Residue replacements in a minibinder against an Fe(3+)-transporting ATPase

A tyrosine on one of the target's helices stands out at this site, where it meets side chains from the second and third helices of a 65-residue minibinder. The target is an Fe(3+)-transporting ATPase, possibly a single domain of it.

Target sequence: MQNTLLHVSKIYKSYNKSITPSLDGVDFHIDKGEIVGIFGPNGAGKTTLISILCSILDPTLGSVTYFLDGEKTPRQVRDKLGFVPQDFSFFPELTANQNLEYFGSLYNLKKDELSTKIDELLQKVGLFHVKNKKVSTFSGGMKRRLNLIISLLHNPLILFLDEPTVGVDVQSKIAIMNLLQELNKQGTTIIYTSHHLKEAEEFCNQIILIDHGKIIACNTLTHLLSKFEVKNLEDLILLLTGSILRD

Starting binder: EEERRRKGESREELKEELKDNHWDYLRRIFALANYDSPEDREEIEEEIKDLREEGEELFFRLREQ

This is the structural model for those sequences.
């Protein structure tokens, strides 16, 4: 209880035109400082769940409680959350610096504090040399690194990432994963999705497996592999969700 | 005239409008990636374009203050 970051209580989510709920009685908790991976087939409820945790969607039933200086709703803690969507949130016709200034202006940072933070983050992800280049000229890996540091301008306590290394070169992947590890060592809680299961095995210490809007498993990877007598995360997912490719 | 009234808005009002625009923008970005949602993807993409244009306008107006 004292180490709990958030608790999800019996969450249901139904969209108006759907016969079946997208989330069907989801219940779990996440502790402070964890690296949590959320896995499951497309359509299993992953993005809906993350959207509810971030206060982007409201649940149909149930609640999410954050334990940050007392009990808080997701809306009450928005300023402490960082969001890294899979689709890029930046403006391609602006420079990297202009994008960072845009997103930074939302957080009441003083001008010199923001400028220092921008330069620091650009250096951490190897983008300082293109600070004043239009983002439309960036490679996919450069765009991914920019997308990440946009979410860090306000020093979030919790970071939600949707496929943060998709479609990137190996050097960009290493830069992204190293920064995430550094943030976690400093106390940031990380909640992420990825289809790169070997990467996830090395990165995550907690696994949430969701299918048909329900939590199928929620524990450390080591515990789940031992319990189900399988060798890796891929085999675990196949075992518990079976014929799950529902594209 | 409408531009004159908008230029008369306080810095705090412009910041609040920008935050609201940005929140709506994030909502549509996440909805675009949400395979659980029945919403039309072309409609979401058009909303994102409109919100982006509004956000850029608000941002540059704020910098003029």
């Amino acid at each position: 209880m004292q180490n709990t970051l958030l608790h999800v209580s019996k969450i249901y989510k139904s969209y108006n035109k759907s016969i079946t709920p997208s989330l069907d009685g989801v219940d779990f908790h996440i502790d402070k400082g964890e690296i949590v991976g959320i896995f499951g087939p497309n359509g299993a409820g992953k993005t809906t769940l993350i959207s509810i945790l971030c206060s982007i969607l409201d649940p149909t039933l149930g609640s999410v409680t954050y334990f940050l200086d007392g009990e808080k709703t997701p809306r009450q803690v928005r300023d402490k959350l960082g969001f890294v969507p899979q689709d890029f949130s930046f403006f391609p016709e602006l420079t990297a610096n202009q994008n960072l200034e845009y997103f930074g202006s939302l957080y009441n940072l003083k001008k010199d504090e923001l400028s220092t933070k921008i330069d620091e983050l650009l250096q951490k992800v190897g983008l300082f040399h293109v600070k004043n280049k239009k983002v439309s000229t960036f490679s996919g890996g450069m765009k991914r690194r920019l997308n990440l540091i946009i979410s860090l301008l306000h020093n979030p306590l919790i970071l939600f990432l949707d496929e943060p290394t998709v479609g990137v070169d190996v050097q960009s992947k290493i830069a992204i994963m190293n920064l995430l590890q550094e943030l976690n060592k400093q106390g940031t809680t990380i909640i992420y999705t990825s289809h790169h299961l070997k990467e996830a095995e090395e990165f995550c210490n907690q696994i949430i497996l969701i299918d048909h809007g329900k939590i199928i498993a929620c524990n450390t990877l080591t515990h789940l592999l031992s319990k189900f007598e399988v060798k890796n995360l891929e085999d675990l997912i196949l075992l518990l969700t079976g014929s799950i490719l529902r594209d | 005239e409408e531009e004159r009234r908008r230029k008369g808005e306080s810095r705090e009002e412009l910041k609040e409008e920008l935050k609201d625009n940005h929140w709506d923008y994030l909502r549509r970005i996440f909805a675009l990636a949400n395979y659980d949602s029945p919403e039309d993807r072309e409609e979401i993409e058009e909303e994102i374009k409109d919100l982006r244009e509004e956000g850029e306008e608000l941002f540059f107006r704020l910098r003029e203050q």

That tyrosine is Tyr102. Around it lie target Phe91, Phe103 and Leu106, with a further nonpolar patch at Ile56 and Phe83. All structures and binding outcomes here are computed, and none has been checked by experiment. Each design is built from and compared with the template, the best binder so far. Replacements always refer to the binder.

The first design, K15E, reverses the charge of a helix 2 lysine that has no steady target contact. With K15E, the binder is predicted to grip the target about the same. The glutamate only grazes target Asn108, probably too lightly for its charge to matter. Lys15 stays.

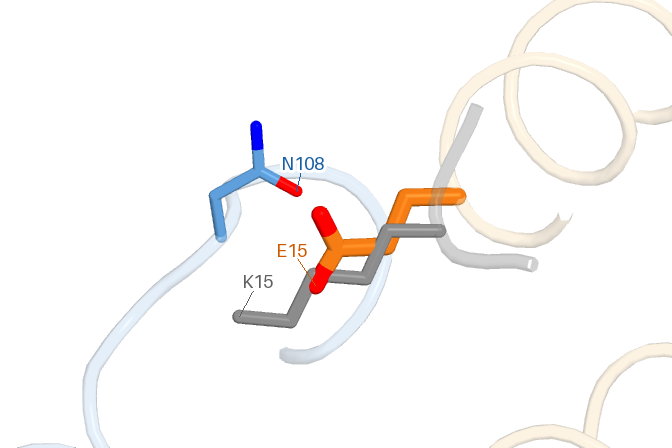
K15E near target Asn108, with the old side chain in gray, the new one in orange and target residues in blue. Dashes in these pictures mark polar contacts in a single prediction; the discussion ignores those that don't recur across predictions.

F30L replaces a helix 2 phenylalanine that rests against target Ile56 and Phe83. The variant is predicted to bind less strongly. No reliable bound arrangement emerges, so its contacts cannot be read. Leucine is also hydrophobic, but may lack the reach and flat surface needed to cover this patch.

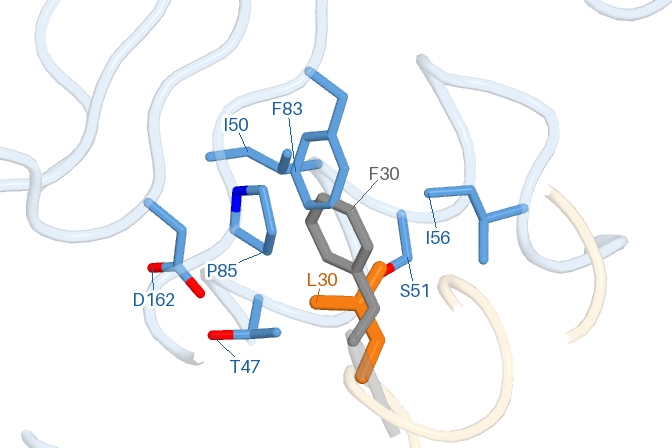
F30L among target residues including Thr47, Ile56, Phe83 and Pro85.

In helix 3, F59I replaces the ring that lies against target Glu101 and Tyr102. F59I makes predicted binding weaker, and the binder cannot be placed with confidence. A shorter, branched side chain may be a poor substitute for an aromatic ring beside the tyrosine.

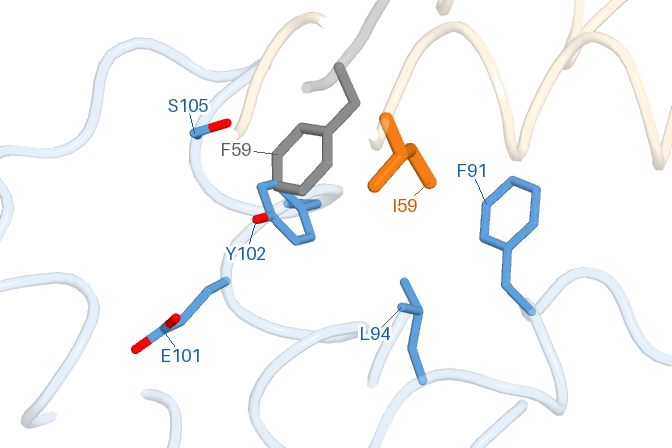
F59I beside target Glu101, Tyr102 and Ser105.

N21L/D36L changes a helix 2 asparagine that brushes target Tyr102 and a loop aspartate that contacts target Ser22 and Gly43 and hydrogen-bonds to Thr48. The computed effect is a probable impairment, with no dependable model of the complex. Leucine cannot form the aspartate's hydrogen bond, which may contribute, but the two replacements cannot be judged separately.

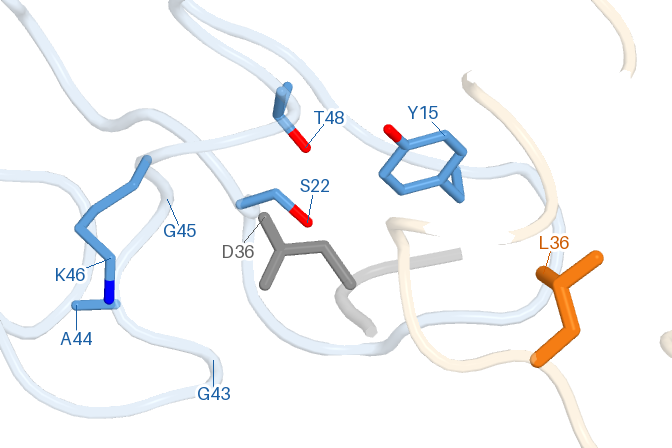
D36L, laid onto the earlier design's pose, near target Ser22, Gly43 and Thr48.

F59R puts a positive charge in place of the ring against target Glu101 and Tyr102. This variant is expected to be less able to bind, and its placement is uncertain. Arginine could in principle pair with Glu101, yet both it and isoleucine fall short, suggesting that the phenylalanine ring itself matters. The starting binder remains the template.

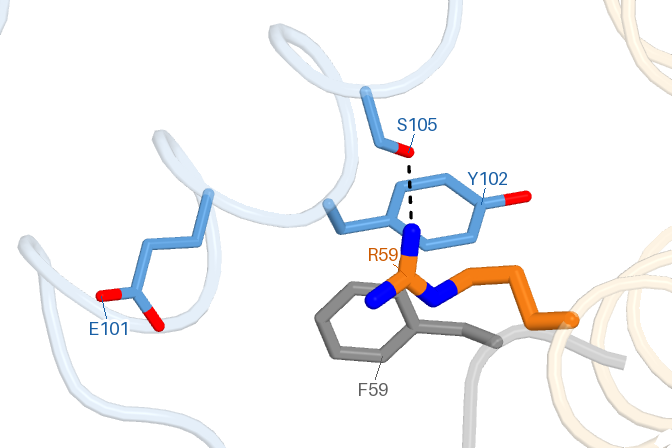
F59R beside target Glu101, Tyr102 and Ser105.

I29R replaces a helix 2 isoleucine that only skims target Pro85. With I29R, the binder is predicted to grip the target far better. Arg29 forms a salt bridge with target Asp87, so a long cationic side chain apparently reaches a partner that isoleucine cannot use. Elsewhere, binder Lys15 and Arg52 gain hydrogen bonds to the backbone of target Tyr107 and Ser89, respectively, and binder Leu26 meets target Ile56. Binder Asn34 loses target Thr47 and Thr48, and binder Trp23 loses target Ser55. This design becomes the template.

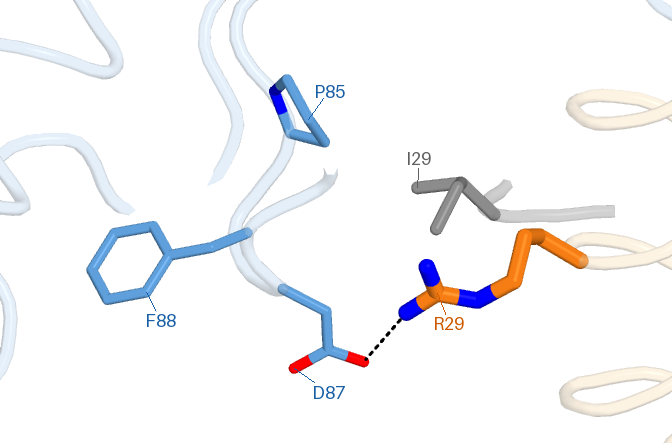
I29R near target Pro85, Asp87 and Phe88.

R29A shortens the arginine that pairs with target Asp87 to a methyl group. The variant is predicted to bind much less strongly, and no trustworthy complex is obtained. Like isoleucine, alanine cannot form the salt bridge, which supports the inference that the arginine's charge and reach drive the gain. Arg29 is kept.

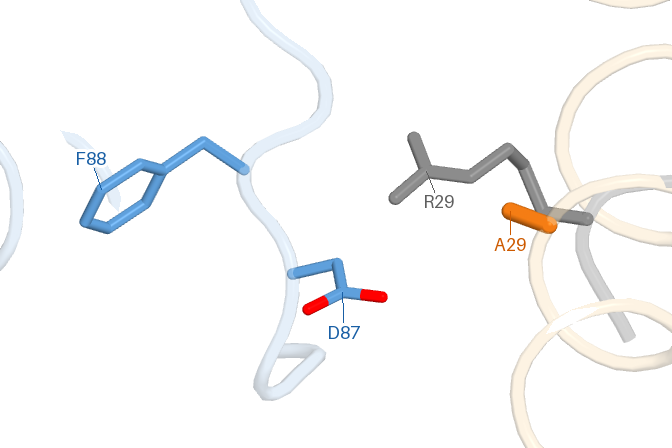
R29A near target Asp87 and Phe88.

E56L replaces a helix 3 glutamate that touches target Phe91 and sits close to the like charge of target Glu93. E56L makes predicted binding stronger. Leucine keeps the Phe91 contact and adds target Leu94 and Tyr102. The likely benefit is both relief of charge repulsion and a better match to nonpolar surroundings. The template now carries I29R/E56L.

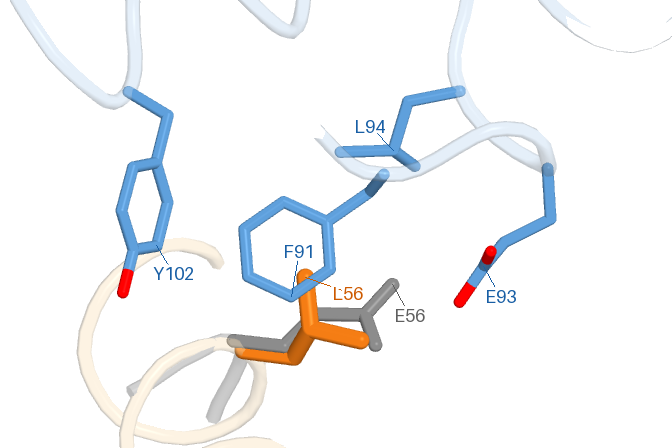
E56L among target Phe91, Glu93, Leu94 and Tyr102.

L18I swaps a helix 2 leucine, nestled against target Tyr102 and Leu106, for its isomer. The modelled result is a probable impairment. Isoleucine retains Tyr102 but loses Leu106, perhaps because branching nearer the backbone shifts its bulk away from that residue. In this template, nothing evident makes up for the loss.

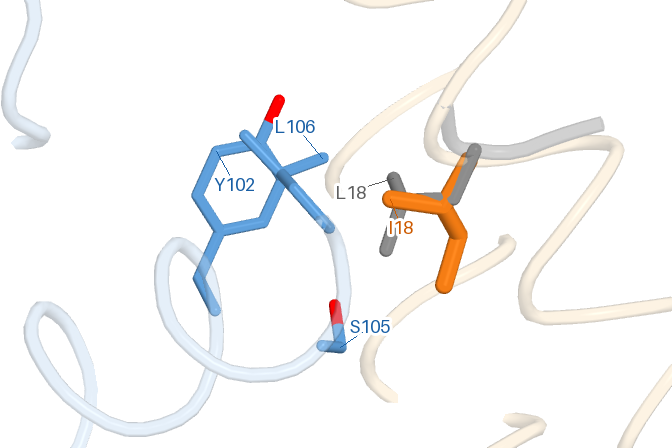
L18I beside target Tyr102, Ser105 and Leu106.

G55L adds a side chain to a helix 3 glycine that lies just within reach of target Tyr102. The variant is predicted to be less able to bind. Leu55 and binder His22 both engage Tyr102, and binder Arg29 touches target Ser89, but binder Tyr25 and Arg52 lose their contact and hydrogen bond, respectively, with that serine. The added bulk may push the binder into a less favorable seat. Gly55 stays.

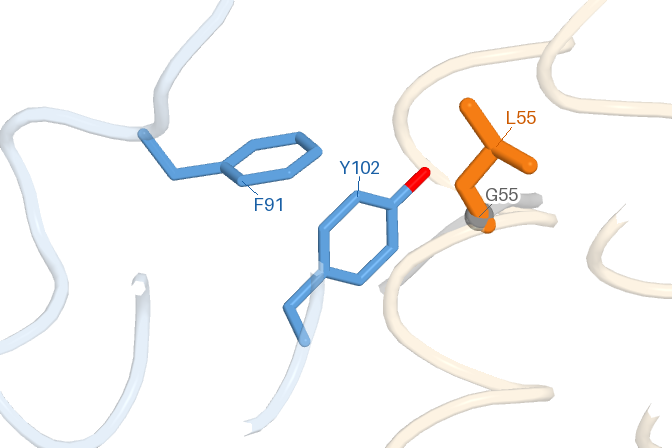
G55L near target Phe91 and Tyr102.

L56Y/R63M alters helix 3 at the leucine that contacts target Phe91, Leu94 and Tyr102 and at an arginine salt-bridged to target Glu101. With this pair, the binder is expected to grip the target far worse, and its position is unresolved. Tyrosine may crowd the leucine's space, and methionine cannot make the salt bridge. Either or both could be responsible.

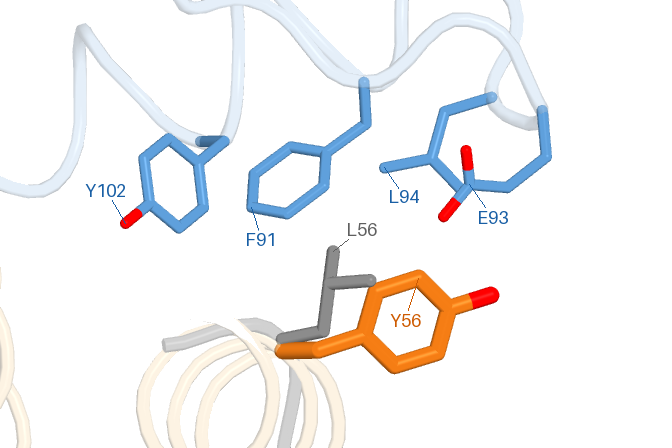
L56Y among target Phe91, Glu93, Leu94 and Tyr102.

E1S/E17L replaces glutamates at the N terminus and in helix 2, neither in steady contact with the target. The variant is expected to bind about as strongly as the template. The new residues also stay clear of the target, which likely explains the neutral result, and neither is adopted.

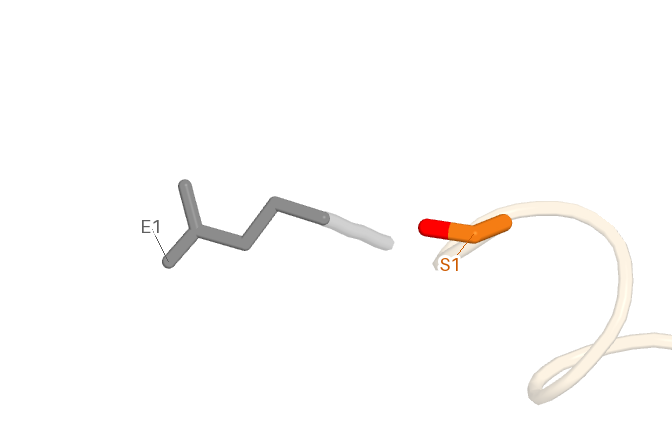
E1S, with the old binder laid onto the new pose and no target residue close enough to draw.

A33K lengthens a helix 2 alanine that has no consistent target contact. A33K makes predicted binding no different. The lysine approaches target Asp87 and Asp162 without forming a salt bridge, while binder Phe60 loses target Leu94. Mere proximity to acidic residues seems insufficient, and the template is unchanged.

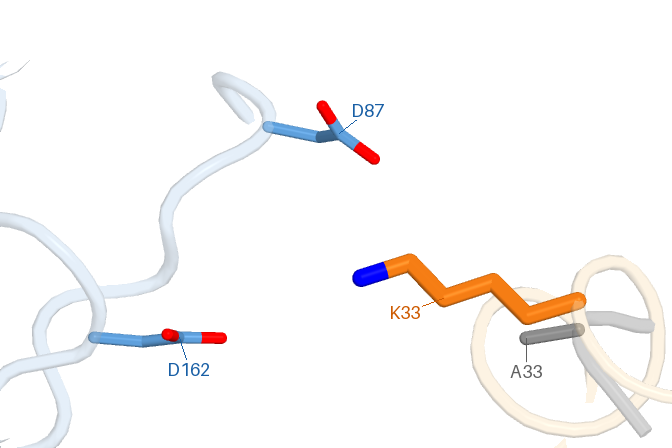
A33K near target Asp87 and Asp162.

K19Y/N34G changes a helix 2 lysine in marginal contact with target Leu106 and an asparagine in the same helix that leans on target Tyr15. The prediction is a probable improvement. Tyr19 only brushes target Arg78 and Leu106, and Gly34 lies lightly against target Tyr15, Asn16 and Lys17. Binder Tyr25 and Arg29 gain hydrogen bonds to target Ser89, and Arg29 rests against target Asp87, although binder Phe30 loses target Ser51. The benefit may come from a small resettling of the helix, and neither replacement can be credited alone. Both enter the template.

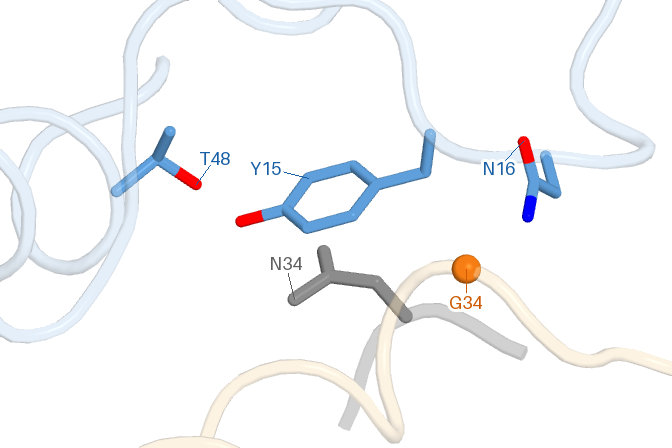
N34G near target Tyr15, Asn16 and Thr48.

A33K is next applied to this template, where the alanine contacts target Tyr15. The variant is expected to be just as able to bind. Lysine keeps Tyr15 and hydrogen-bonds to target Thr48, and binder Lys15 reaches target Ser105, but binder Tyr25 loses its hold on target Ser89. Gains and losses plausibly cancel, so Ala33 stays.

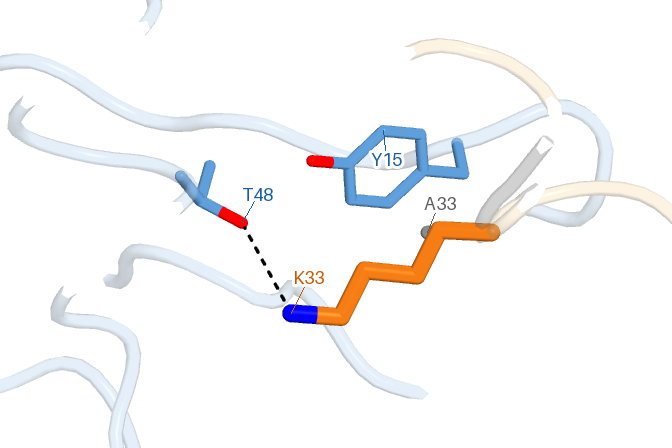
A33K beside target Tyr15 and Thr48.

L18I is also revisited, with the leucine still against target Tyr102 and Leu106. With L18I, this binder is predicted to grip the target about the same. Isoleucine again loses Leu106, but binder Tyr19 now covers that residue and hydrogen-bonds to target Arg78, while binder His22 hydrogen-bonds to Tyr102. Some contacts with target Tyr107 and Ser89 lapse. Tyr19 may supply the compensation that the earlier template lacked. Leu18 is retained.

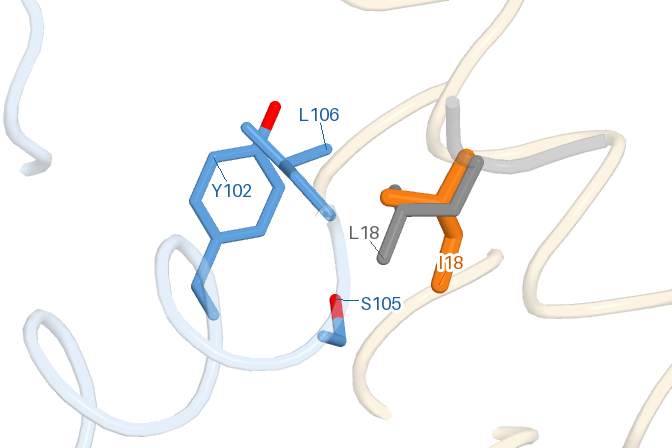
L18I near target Tyr102, Ser105 and Leu106.

A31L/D40E enlarges a helix 2 alanine that grazes target Tyr15 and Leu57, and lengthens a helix 3 aspartate salt-bridged to target Lys17. The variant is predicted to bind about as strongly as the template. Leu31 settles against Leu57, whereas Glu40 gives up the salt bridge and only skims target Asn16. Smaller gains and losses occur elsewhere, including loss of binder Tyr25's hydrogen bond to target Ser89. Added nonpolar contact may offset the lost polar interactions, and the pair is not adopted.

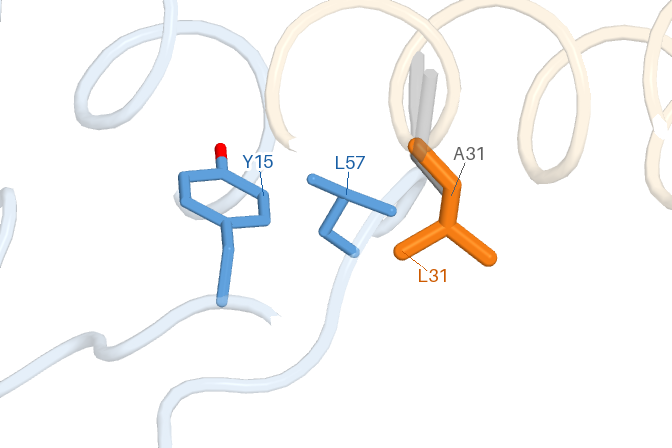
A31L beside target Tyr15 and Leu57.

The best design overall carries K19Y/I29R/N34G/E56L. Its modelled interface is confident, and it is predicted to bind far better than the starting binder.

Final binder: EEERRRKGESREELKEELYDNHWDYLRRRFALAGYDSPEDREEIEEEIKDLREEGLELFFRLREQ

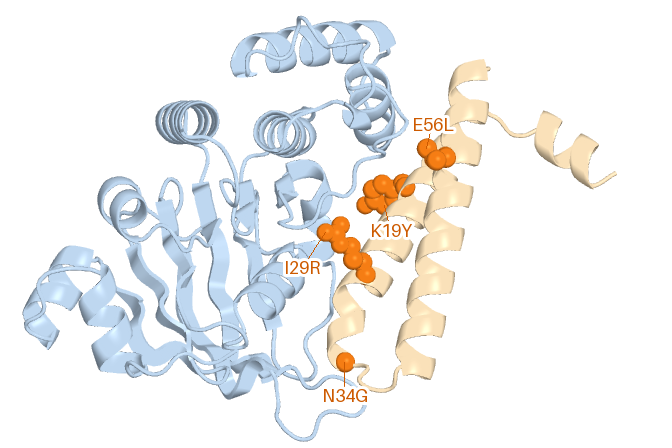
The final complex, with the target in pale blue, the binder in pale orange and side chains that differ from the start as orange spheres.

The predictions favor a binder that joins two nonpolar patches through a polar center. At that center, position 29 does best with arginine, which initially salt-bridges to target Asp87 and in the final model hydrogen-bonds to its backbone and to Ser89. Binder Tyr25 and Arg52 also hydrogen-bond to this target loop. On one side, phenylalanine is preferred at position 30 against target Ile56 and Phe83, with binder Trp23 and Leu26 alongside. On the other, the predictions favor leucine at 56 against target Phe91 and Leu94, phenylalanine at 59 against Tyr102, and leucine at 18 against Tyr102 and Leu106, though isoleucine is tolerated there in the later template. Tyr19 and Gly34 are supported only as a pair. Binder Asp40 and Arg63 add salt bridges to target Lys17 and Glu101, but neither is tested alone.

The predictions disfavor the tested nonaromatic replacements at 30 and 59, short uncharged residues at 29, an acidic residue at 56 beside target Glu93, and leucine's bulk at 55. Replacements at 1, 15, 17 and 33 make little computed difference, and added contacts appear to help only when the existing interface can accommodate them.